The target is the ribonuclease VapC, with this sequence: MSVLVDTSVWVDHFRRPLPALIQLLRSDNVLTHPLVMLELACGTPPEPRARTLGDLALLRQTRLAMPGEVADWIERERLYGRGCGAVDCSLLASVLLTASTRLWTRDRRLAELAEQFGVHYVPPDLP

The starting binder was an antibody Fv, numbered sequentially along each chain: VH: QVQLQESGAGLVKPSETLSLTCGVAGGSISGNWWSWIRQPPGKGLEWIGEIYHDGSTNYNPSLKSRVTISVDTSKSQFSLKLSSVTAADTAVYYCARSDIGIYGILGFLYWGQGTLVTVSS VL: DIQMTQSPSILSASVGDRVTITCRASQSILSLLAWYQQKPGKAPTLVIYDATTLQSGVPSRFSGTESGTEFTLTISSLQPDDFATYYCQQNYDPPLTFGQGTKLEIK

Here is the predicted structure of the unmutated complex.
Amino acid sequence: MSVLVDTSVWVDHFRRPLPALIQLLRSDNVLTHPLVMLELACGTPPEPRARTLGDLALLRQTRLAMPGEVADWIERERLYGRGCGAVDCSLLASVLLTASTRLWTRDRRLAELAEQFGVHYVPPDLP
Amino acid sequence: QVQLQESGAGLVKPSETLSLTCGVAGGSISGNWWSWIRQPPGKGLEWIGEIYHDGSTNYNPSLKSRVTISVDTSKSQFSLKLSSVTAADTAVYYCARSDIGIYGILGFLYWGQGTLVTVSS
Amino acid sequence: DIQMTQSPSILSASVGDRVTITCRASQSILSLLAWYQQKPGKAPTLVIYDATTLQSGVPSRFSGTESGTEFTLTISSLQPDDFATYYCQQNYDPPLTFGQGTKLEIK
Repeated sequence: MSVLVDTSVWVDHFRRPLPALIQLLRSDNVLTHPLVMLELACGTPPEPRARTLGDLALLRQTRLAMPGEVADWIERERLYGRGCGAVDCSLLASVLLTASTRLWTRDRRLAELAEQFGVHYVPPDLP
Repeated sequence: QVQLQESGAGLVKPSETLSLTCGVAGGSISGNWWSWIRQPPGKGLEWIGEIYHDGSTNYNPSLKSRVTISVDTSKSQFSLKLSSVTAADTAVYYCARSDIGIYGILGFLYWGQGTLVTVSS
Repeated sequence: DIQMTQSPSILSASVGDRVTITCRASQSILSLLAWYQQKPGKAPTLVIYDATTLQSGVPSRFSGTESGTEFTLTISSLQPDDFATYYCQQNYDPPLTFGQGTKLEIK
């Protein structure tokens, strides 16, 4: 089982390390996505930026739902007008294309959608 | 490279407040935690506390009632105040930056050179 | 609070010796352990992070190991520059805590 970790979780982790994320990273179960990478690059990742972004880029990627595929999926599932943006839908659609993969997010609306589709990752409690 | 420098009075009277400032050069104050660490002469290292650029702090519970750490991002500085000092607070005081990787906090790579503060009447 | 118990407190050795310093955490710290070297009158310097990773510029004679909550720092062939005090430190959860130190002295 692999986990796509969204931007909100990475931001939390960089502020204070998350034990569940450390364990996933050490077992090679964390996936990335170009849109997550882009959002992190727009922020203030730990310095030096090049090392942090480079290390993230070495993580395996989900399959990538293309914009047209995401748009078709939004129409089929009637996801429009529910407060989730293009990035959120692209991440969720990409998780759904990727076998044995779940989505870890701090965004409540995206988490609810991920749960609706059976792919929400709930981290275990750790000491 | 990032450089840290402690400044402040080296002599403080008992019951008064110890006050130090750390200047940060060669890097951004954002994106990292900034710590104060002390070492009494001939003894080990004690972590005092840390601050993030948004003003969030964590303090050593043994000192929490007497410690205030603050940050001024416009001056690239953070500071320590330790109230009600006694002779037991005599130590070399260091400022330091936590180095962070995707796997978590790596440790303190960048330290100031340290400043001795003596508590004496 | 996570206690770091370091042993020995003092270690006497000769140039060329293999020396090992041990640090035990009171709970799991997920490899978030650093080793520092400190010479008199100087700030500590980072030697090892993530329990086993050598900091840039540190000689390869230094190494770290991890087994559960037990961590070691080993110097494979002691050099004159290595006589110093060594501290372990956990980075897992505040308050961030140090071992009490190991003074490595000339025999």

All structures and binding outcomes described here were predicted by computation, and none was measured in an experiment.

## Variant 1: H:Y103L

The first change put leucine in place of H:Tyr103, a CDR-H3 residue that rested against the target's Leu25 (H: and L: mark the binder's heavy and light chains, and target residues carry no prefix). Predicted binding was about the same, so the starting design remained the template, the best design so far on which each variant was built.

Leucine still lay against Leu25, which suggests that this hydrophobic contact did not require an aromatic ring.

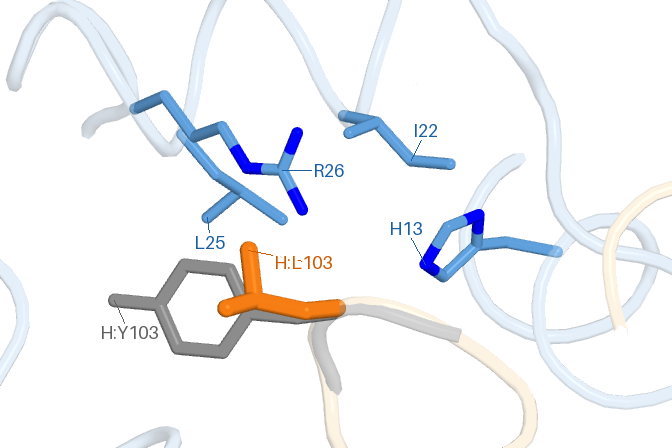
H:Y103L near His13, Ile22, Leu25 and Arg26, with the old side chain in gray, the new one in orange and target residues in blue. Dashes in these pictures mark polar contacts in a single prediction; the text goes by what most predictions agree on, which may be fewer bonds.

## Variant 2: H:Y103V/L:Y92S

This variant shortened two tyrosines: H:Tyr103 beside Leu25, and L:Tyr92 in CDR-L3, which contacted Pro19 and hydrogen-bonded to the backbone of Pro127. It scored level with the template, and neither change was kept.

H:Val103 only grazed His13, Ile22 and Leu25, while L:Ser92 had just a faint contact with Arg16. Since the original contacts disappeared at no evident cost, both tyrosines probably contributed little.

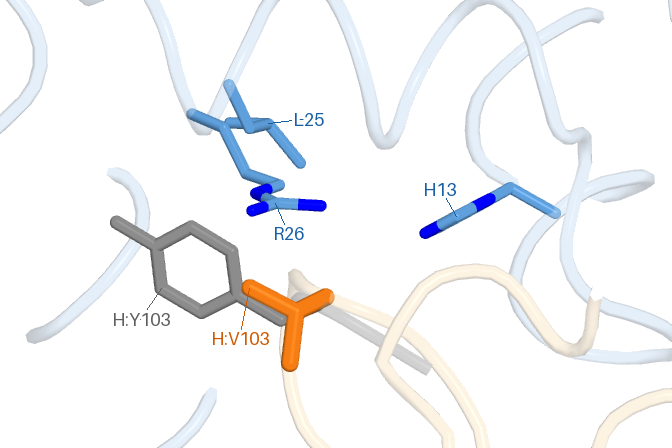
H:Y103V beside the target's His13, Leu25 and Arg26.

## Variant 3: H:I102Y/L:L30G

H:Ile102 in CDR-H3 nestled among the helical residues Phe14, Asp55 and Leu56, with a backbone hydrogen bond to His13. L:Leu30 in CDR-L1 lay against Pro19 and Ile22, with a backbone hydrogen bond to Arg26. With tyrosine and glycine in their respective places, the variant scored far below the template and was discarded.

The complex could not be modelled reliably, so the new contacts are unknown. Tyrosine may have been too bulky for the space, and glycine may have given up useful hydrophobic surface while loosening its loop. Either change, or both, could have been responsible.

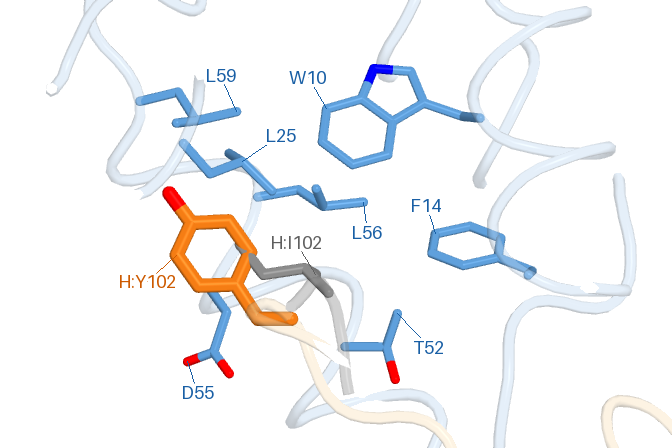
H:I102Y with nearby target residues, including Trp10, Phe14, Asp55 and Leu56.

## Variant 4: H:L106E

Glutamate replaced H:Leu106, a CDR-H3 residue that only brushed Arg51. The result was expected to be a stronger binder and became the new template.

H:Glu106 formed a salt bridge with Arg51. Meanwhile, Arg51 lost its salt bridge with H:Asp99 and its hydrogen bond with the H:Ile100 backbone. The arginine had thus exchanged partners, and the gain may reflect a better-placed negative charge where leucine had offered only a nonpolar surface.

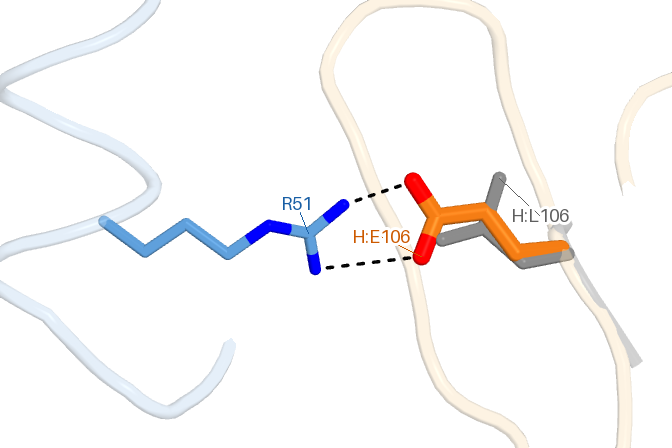
H:L106E next to the target's Arg51.

## Variant 5: H:W33D

In CDR-H1, H:Trp33 donated a hydrogen bond to the backbone of Arg15. With aspartate there, predicted binding was weaker, and the template kept its tryptophan.

H:Asp33 found no stable contact with the target, and the salt bridge between H:Glu50 and Arg16 also vanished. The large indole ring probably helped organize this part of the interface. Nearby arginines were not enough to make an acidic residue favorable.

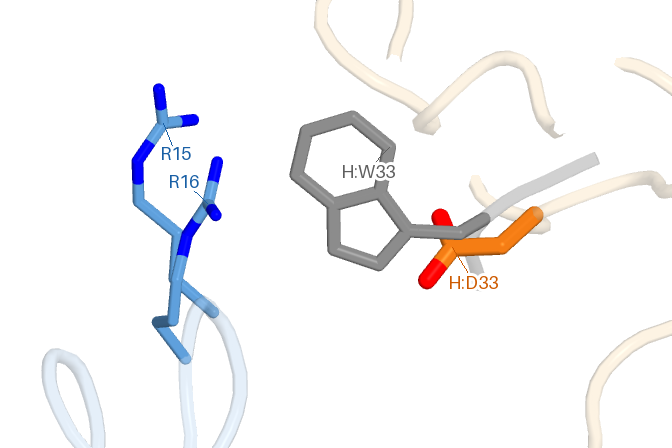
H:W33D alongside the target's Arg15 and Arg16.

## Variant 6: H:S28T/H:Y103N

H:Ser28 in CDR-H1, which leaned on Glu47, became threonine. H:Tyr103, which met both Leu25 and Arg26 in this template, became asparagine. The pair was neither superior nor inferior by the score and was set aside.

H:Thr28 scarcely reached Glu47, and H:Asn103 made only glancing contact with His13, Ile22 and Leu25. Close packing at these two positions appeared dispensable.

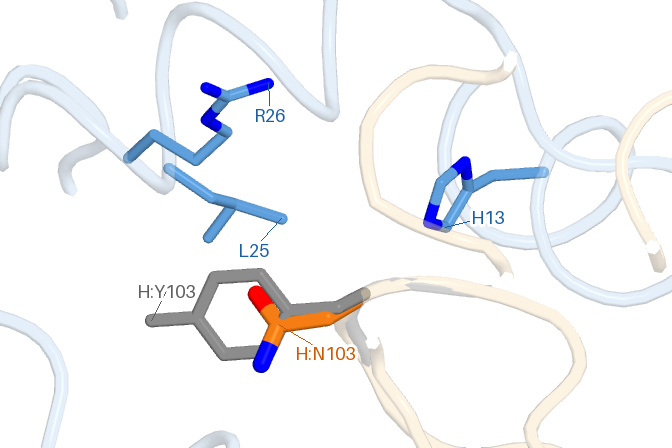
H:Y103N with the target's His13, Leu25 and Arg26.

## Variant 7: H:S30Y/H:I102L

Tyrosine replaced H:Ser30, a CDR-H1 residue in marginal contact with Glu47, and leucine replaced H:Ile102 among Phe14, Asp55 and Leu56. This variant scored above the template, and both changes were carried forward.

H:Tyr30 settled against Thr44. H:Leu102 kept the isoleucine's neighbors and the backbone hydrogen bond to His13, although elsewhere L:Leu30 lost its contact with Ile22. The new ring may have added useful surface, or leucine's different branching may have fitted better. Neither change was tried alone, so the credit cannot be assigned.

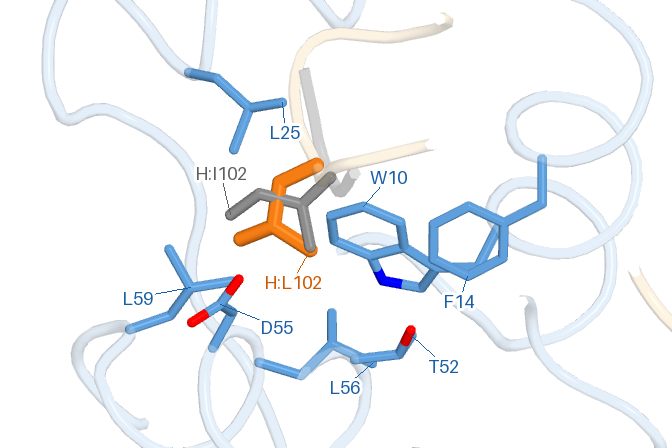
H:I102L amid target residues that include Trp10, Phe14, Asp55 and Leu56.

## Variant 8: H:N32T

H:Asn32 in CDR-H1 hydrogen-bonded to the backbone of Glu47. Exchanging it for threonine left predicted binding essentially unchanged, and the template stood.

H:Thr32 made no lasting target contact, and H:Ser28 came away from Glu47. However, H:Leu102 gained contact with Trp10, and L:Leu30 regained Ile22. Either these shifts offset one another or the contacts with Glu47 were worth little.

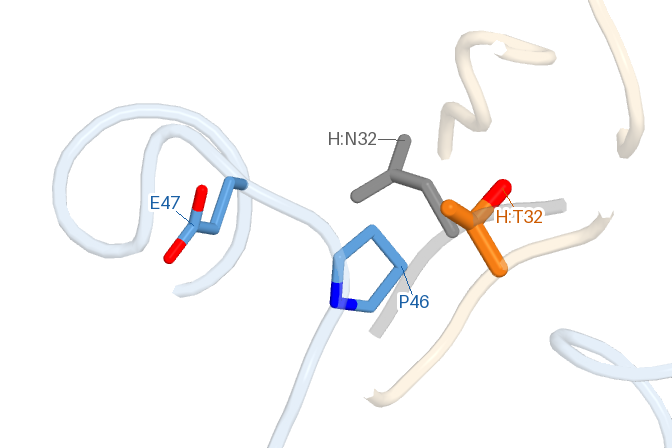
H:N32T near the target's Pro46 and Glu47.

## Variant 9: H:Y103G

Changing H:Tyr103 to glycine removed the whole side chain that lay against Leu25 and Arg26. The variant scored on a par with the template and was not adopted.

H:Gly103 only skimmed His13, Ile22 and Leu25, while H:Leu102 picked up Trp10. With leucine, valine, asparagine and glycine all tolerated, the side chain here seemed to matter little, despite its visible contacts.

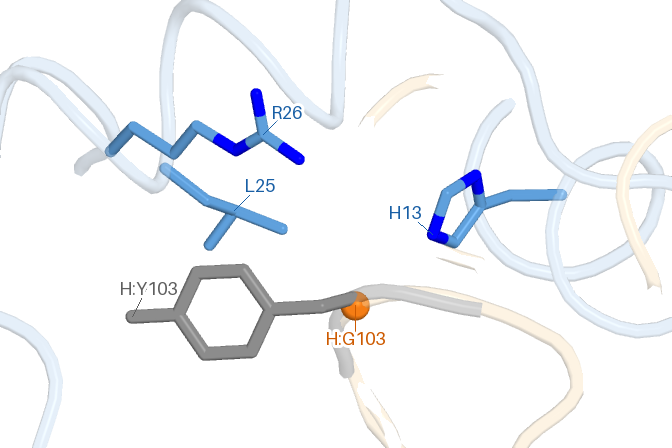
H:Y103G close to the target's His13, Leu25 and Arg26.

## Variant 10: H:G31R/H:W33Q

Two CDR-H1 residues changed together. H:Gly31, lightly touching Thr44, Pro45 and Pro46, became arginine, and H:Trp33, hydrogen-bonded to the Arg15 backbone, became glutamine. Predicted binding was far weaker, and both changes were dropped.

H:Arg31 lay against Glu47 and formed a salt bridge with it, while H:Gln33 preserved the bond to Arg15. H:Leu102 gained Trp10, and L:Leu30 gained Ile22 and Gln23. Against this, H:Ser28 and H:Asn32 lost their hold on Glu47, and H:Tyr30 left Thr44.

Replacing the glycine may have distorted the loop, and glutamine may have lacked the bulk of tryptophan, but the two effects cannot be separated. A new salt bridge evidently did not guarantee a better design.

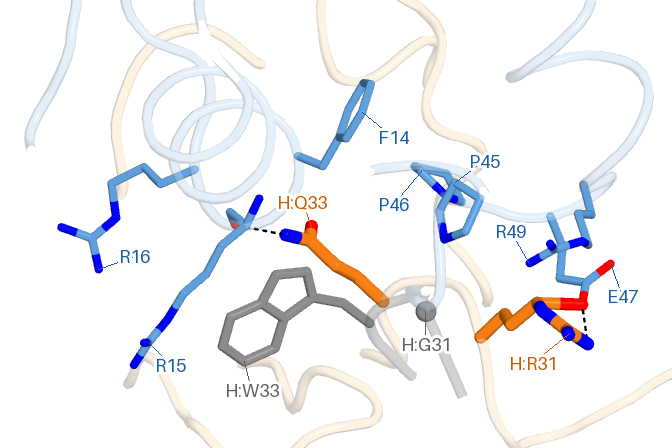
H:G31R/H:W33Q with target residues including Arg15, Arg16, Pro45, Pro46 and Glu47.

## Variant 11: H:G101S

Serine took the place of H:Gly101, a CDR-H3 residue just within reach of Phe14 and Arg51. The variant was expected to bind about as well as the template, which retained glycine.

H:Ser101 made only slight contact with Arg51, while H:Leu102 gained Trp10 and H:Tyr103 lost Arg26. There was apparently room for a small side chain, but no useful partner for its hydroxyl.

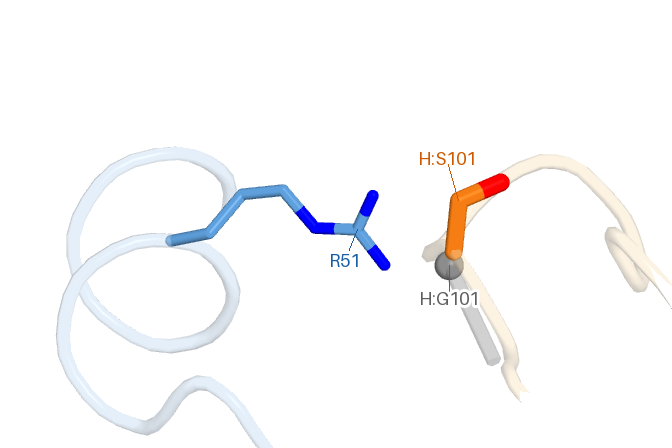
H:G101S beside the target's Arg51.

## Variant 12: H:D54N/H:G101S

The same serine change near Phe14 and Arg51 was paired with asparagine in place of H:Asp54, a CDR-H2 residue salt-bridged to Arg15. This combination was inferior by the score and was not kept.

H:Asn54 hardly met Arg15, and H:Ser101 again only brushed Arg51. The shifts at H:Leu102 and H:Tyr103 recurred, and H:Trp33 gained packing against Arg15. Because H:G101S alone had been neutral, H:D54N was the likely cause. Asparagine has nearly the shape of aspartate, which points to the missing charge.

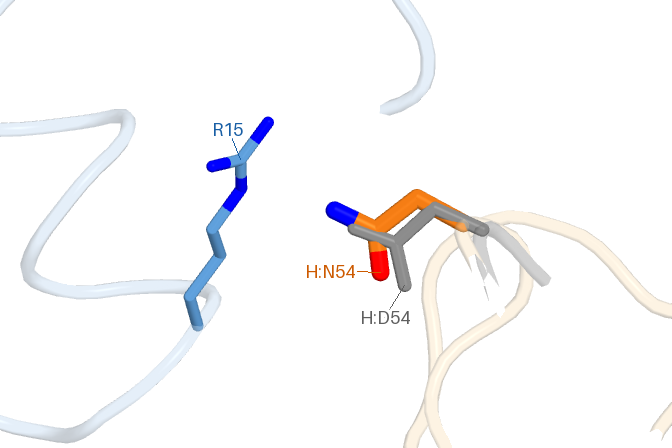
H:D54N next to the target's Arg15.

## Variant 13: H:H53E/H:E106W

H:His53 in CDR-H2, in faint contact with Thr44, became glutamate, while H:Glu106, the salt-bridge partner of Arg51, became tryptophan. The variant scored below the template, which stayed as it was.

H:Glu53 remained at the fringe of Thr44. H:Trp106 rested on Arg51 but could not pair with its charge, and H:Leu102 lost contact with Phe14. The lost salt bridge is a plausible cause, consistent with variant 4, although a cost from H:H53E cannot be excluded.

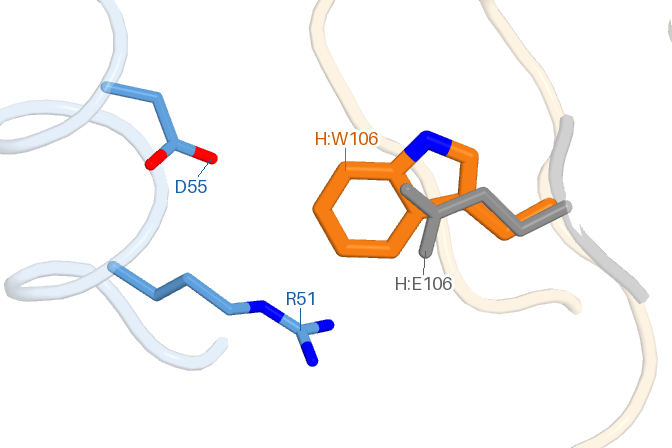
H:E106W with the target's Arg51 and Asp55.

## Variant 14: H:Y52W

H:Tyr52 in CDR-H2, which lay against Arg15, was enlarged to tryptophan. Predicted binding was stronger, and the variant became the template.

H:Trp52 kept the contact with Arg15. Elsewhere, L:Leu30 regained Ile22, and L:Tyr92 lost its hydrogen bond to the Pro127 backbone. The broader, electron-rich indole may have offered arginine better packing or a more favorable cation–π interaction, though the contacts alone do not establish this.

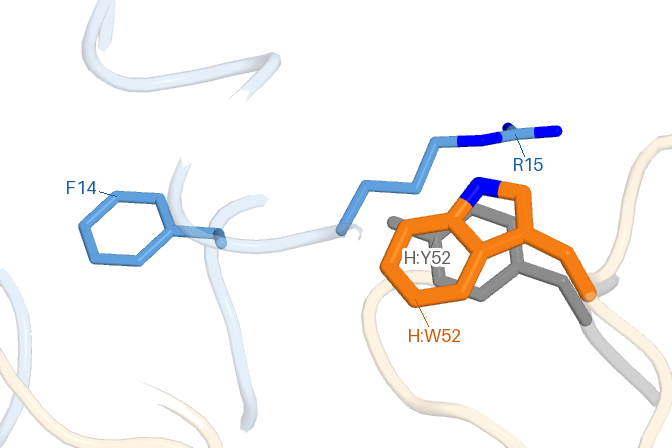
H:Y52W near the target's Phe14 and Arg15.

## The final design

The best design overall was variant 14, carrying H:S30Y/H:Y52W/H:I102L/H:L106E. It scored far above the starting design, and its interface was predicted with confidence.

Its sequence was: VH: QVQLQESGAGLVKPSETLSLTCGVAGGSIYGNWWSWIRQPPGKGLEWIGEIWHDGSTNYNPSLKSRVTISVDTSKSQFSLKLSSVTAADTAVYYCARSDIGLYGIEGFLYWGQGTLVTVSS VL: DIQMTQSPSILSASVGDRVTITCRASQSILSLLAWYQQKPGKAPTLVIYDATTLQSGVPSRFSGTESGTEFTLTISSLQPDDFATYYCQQNYDPPLTFGQGTKLEIK

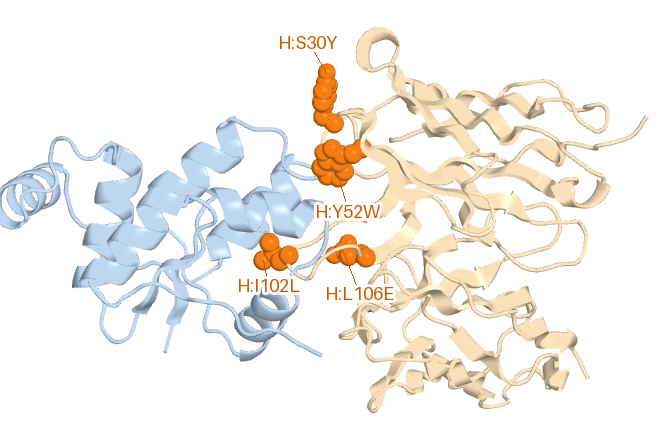
The whole final complex, with VapC in pale blue, the binder in pale orange and side chains that differ from the start as orange spheres.

## What the predictions favored

The predictions favored a binder that met VapC's arginines with well-placed acidic and aromatic side chains. Around Arg15, this meant the negative charge of H:Asp54 and the large rings of H:Trp33 and H:Trp52. At Arg51, H:Glu106 was preferred to leucine and probably to tryptophan. The H:Glu50 salt bridge with Arg16 and the H:Ser56 hydrogen bond to Arg15 were also present, but neither residue was varied.

The hydrophobic patch of Trp10, Phe14 and Leu56 appeared to suit an aliphatic residue such as H:Leu102. The best design also placed L:Leu30 against Pro19 and Ile22, and H:Tyr30 against Thr44, although evidence for all three came only from paired changes. H:Tyr103 tolerated every replacement tried, and the changes at H:Ser28, H:Asn32, H:Gly101 and L:Tyr92 seemed to make little difference.

The predictions argued against replacing H:Trp33 with a smaller polar residue or removing the charges facing Arg15 and Arg51. The combinations they disfavored most were H:I102Y/L:L30G and H:G31R/H:W33Q, each of which added bulk at one interface position while stripping a hydrophobic side chain from another.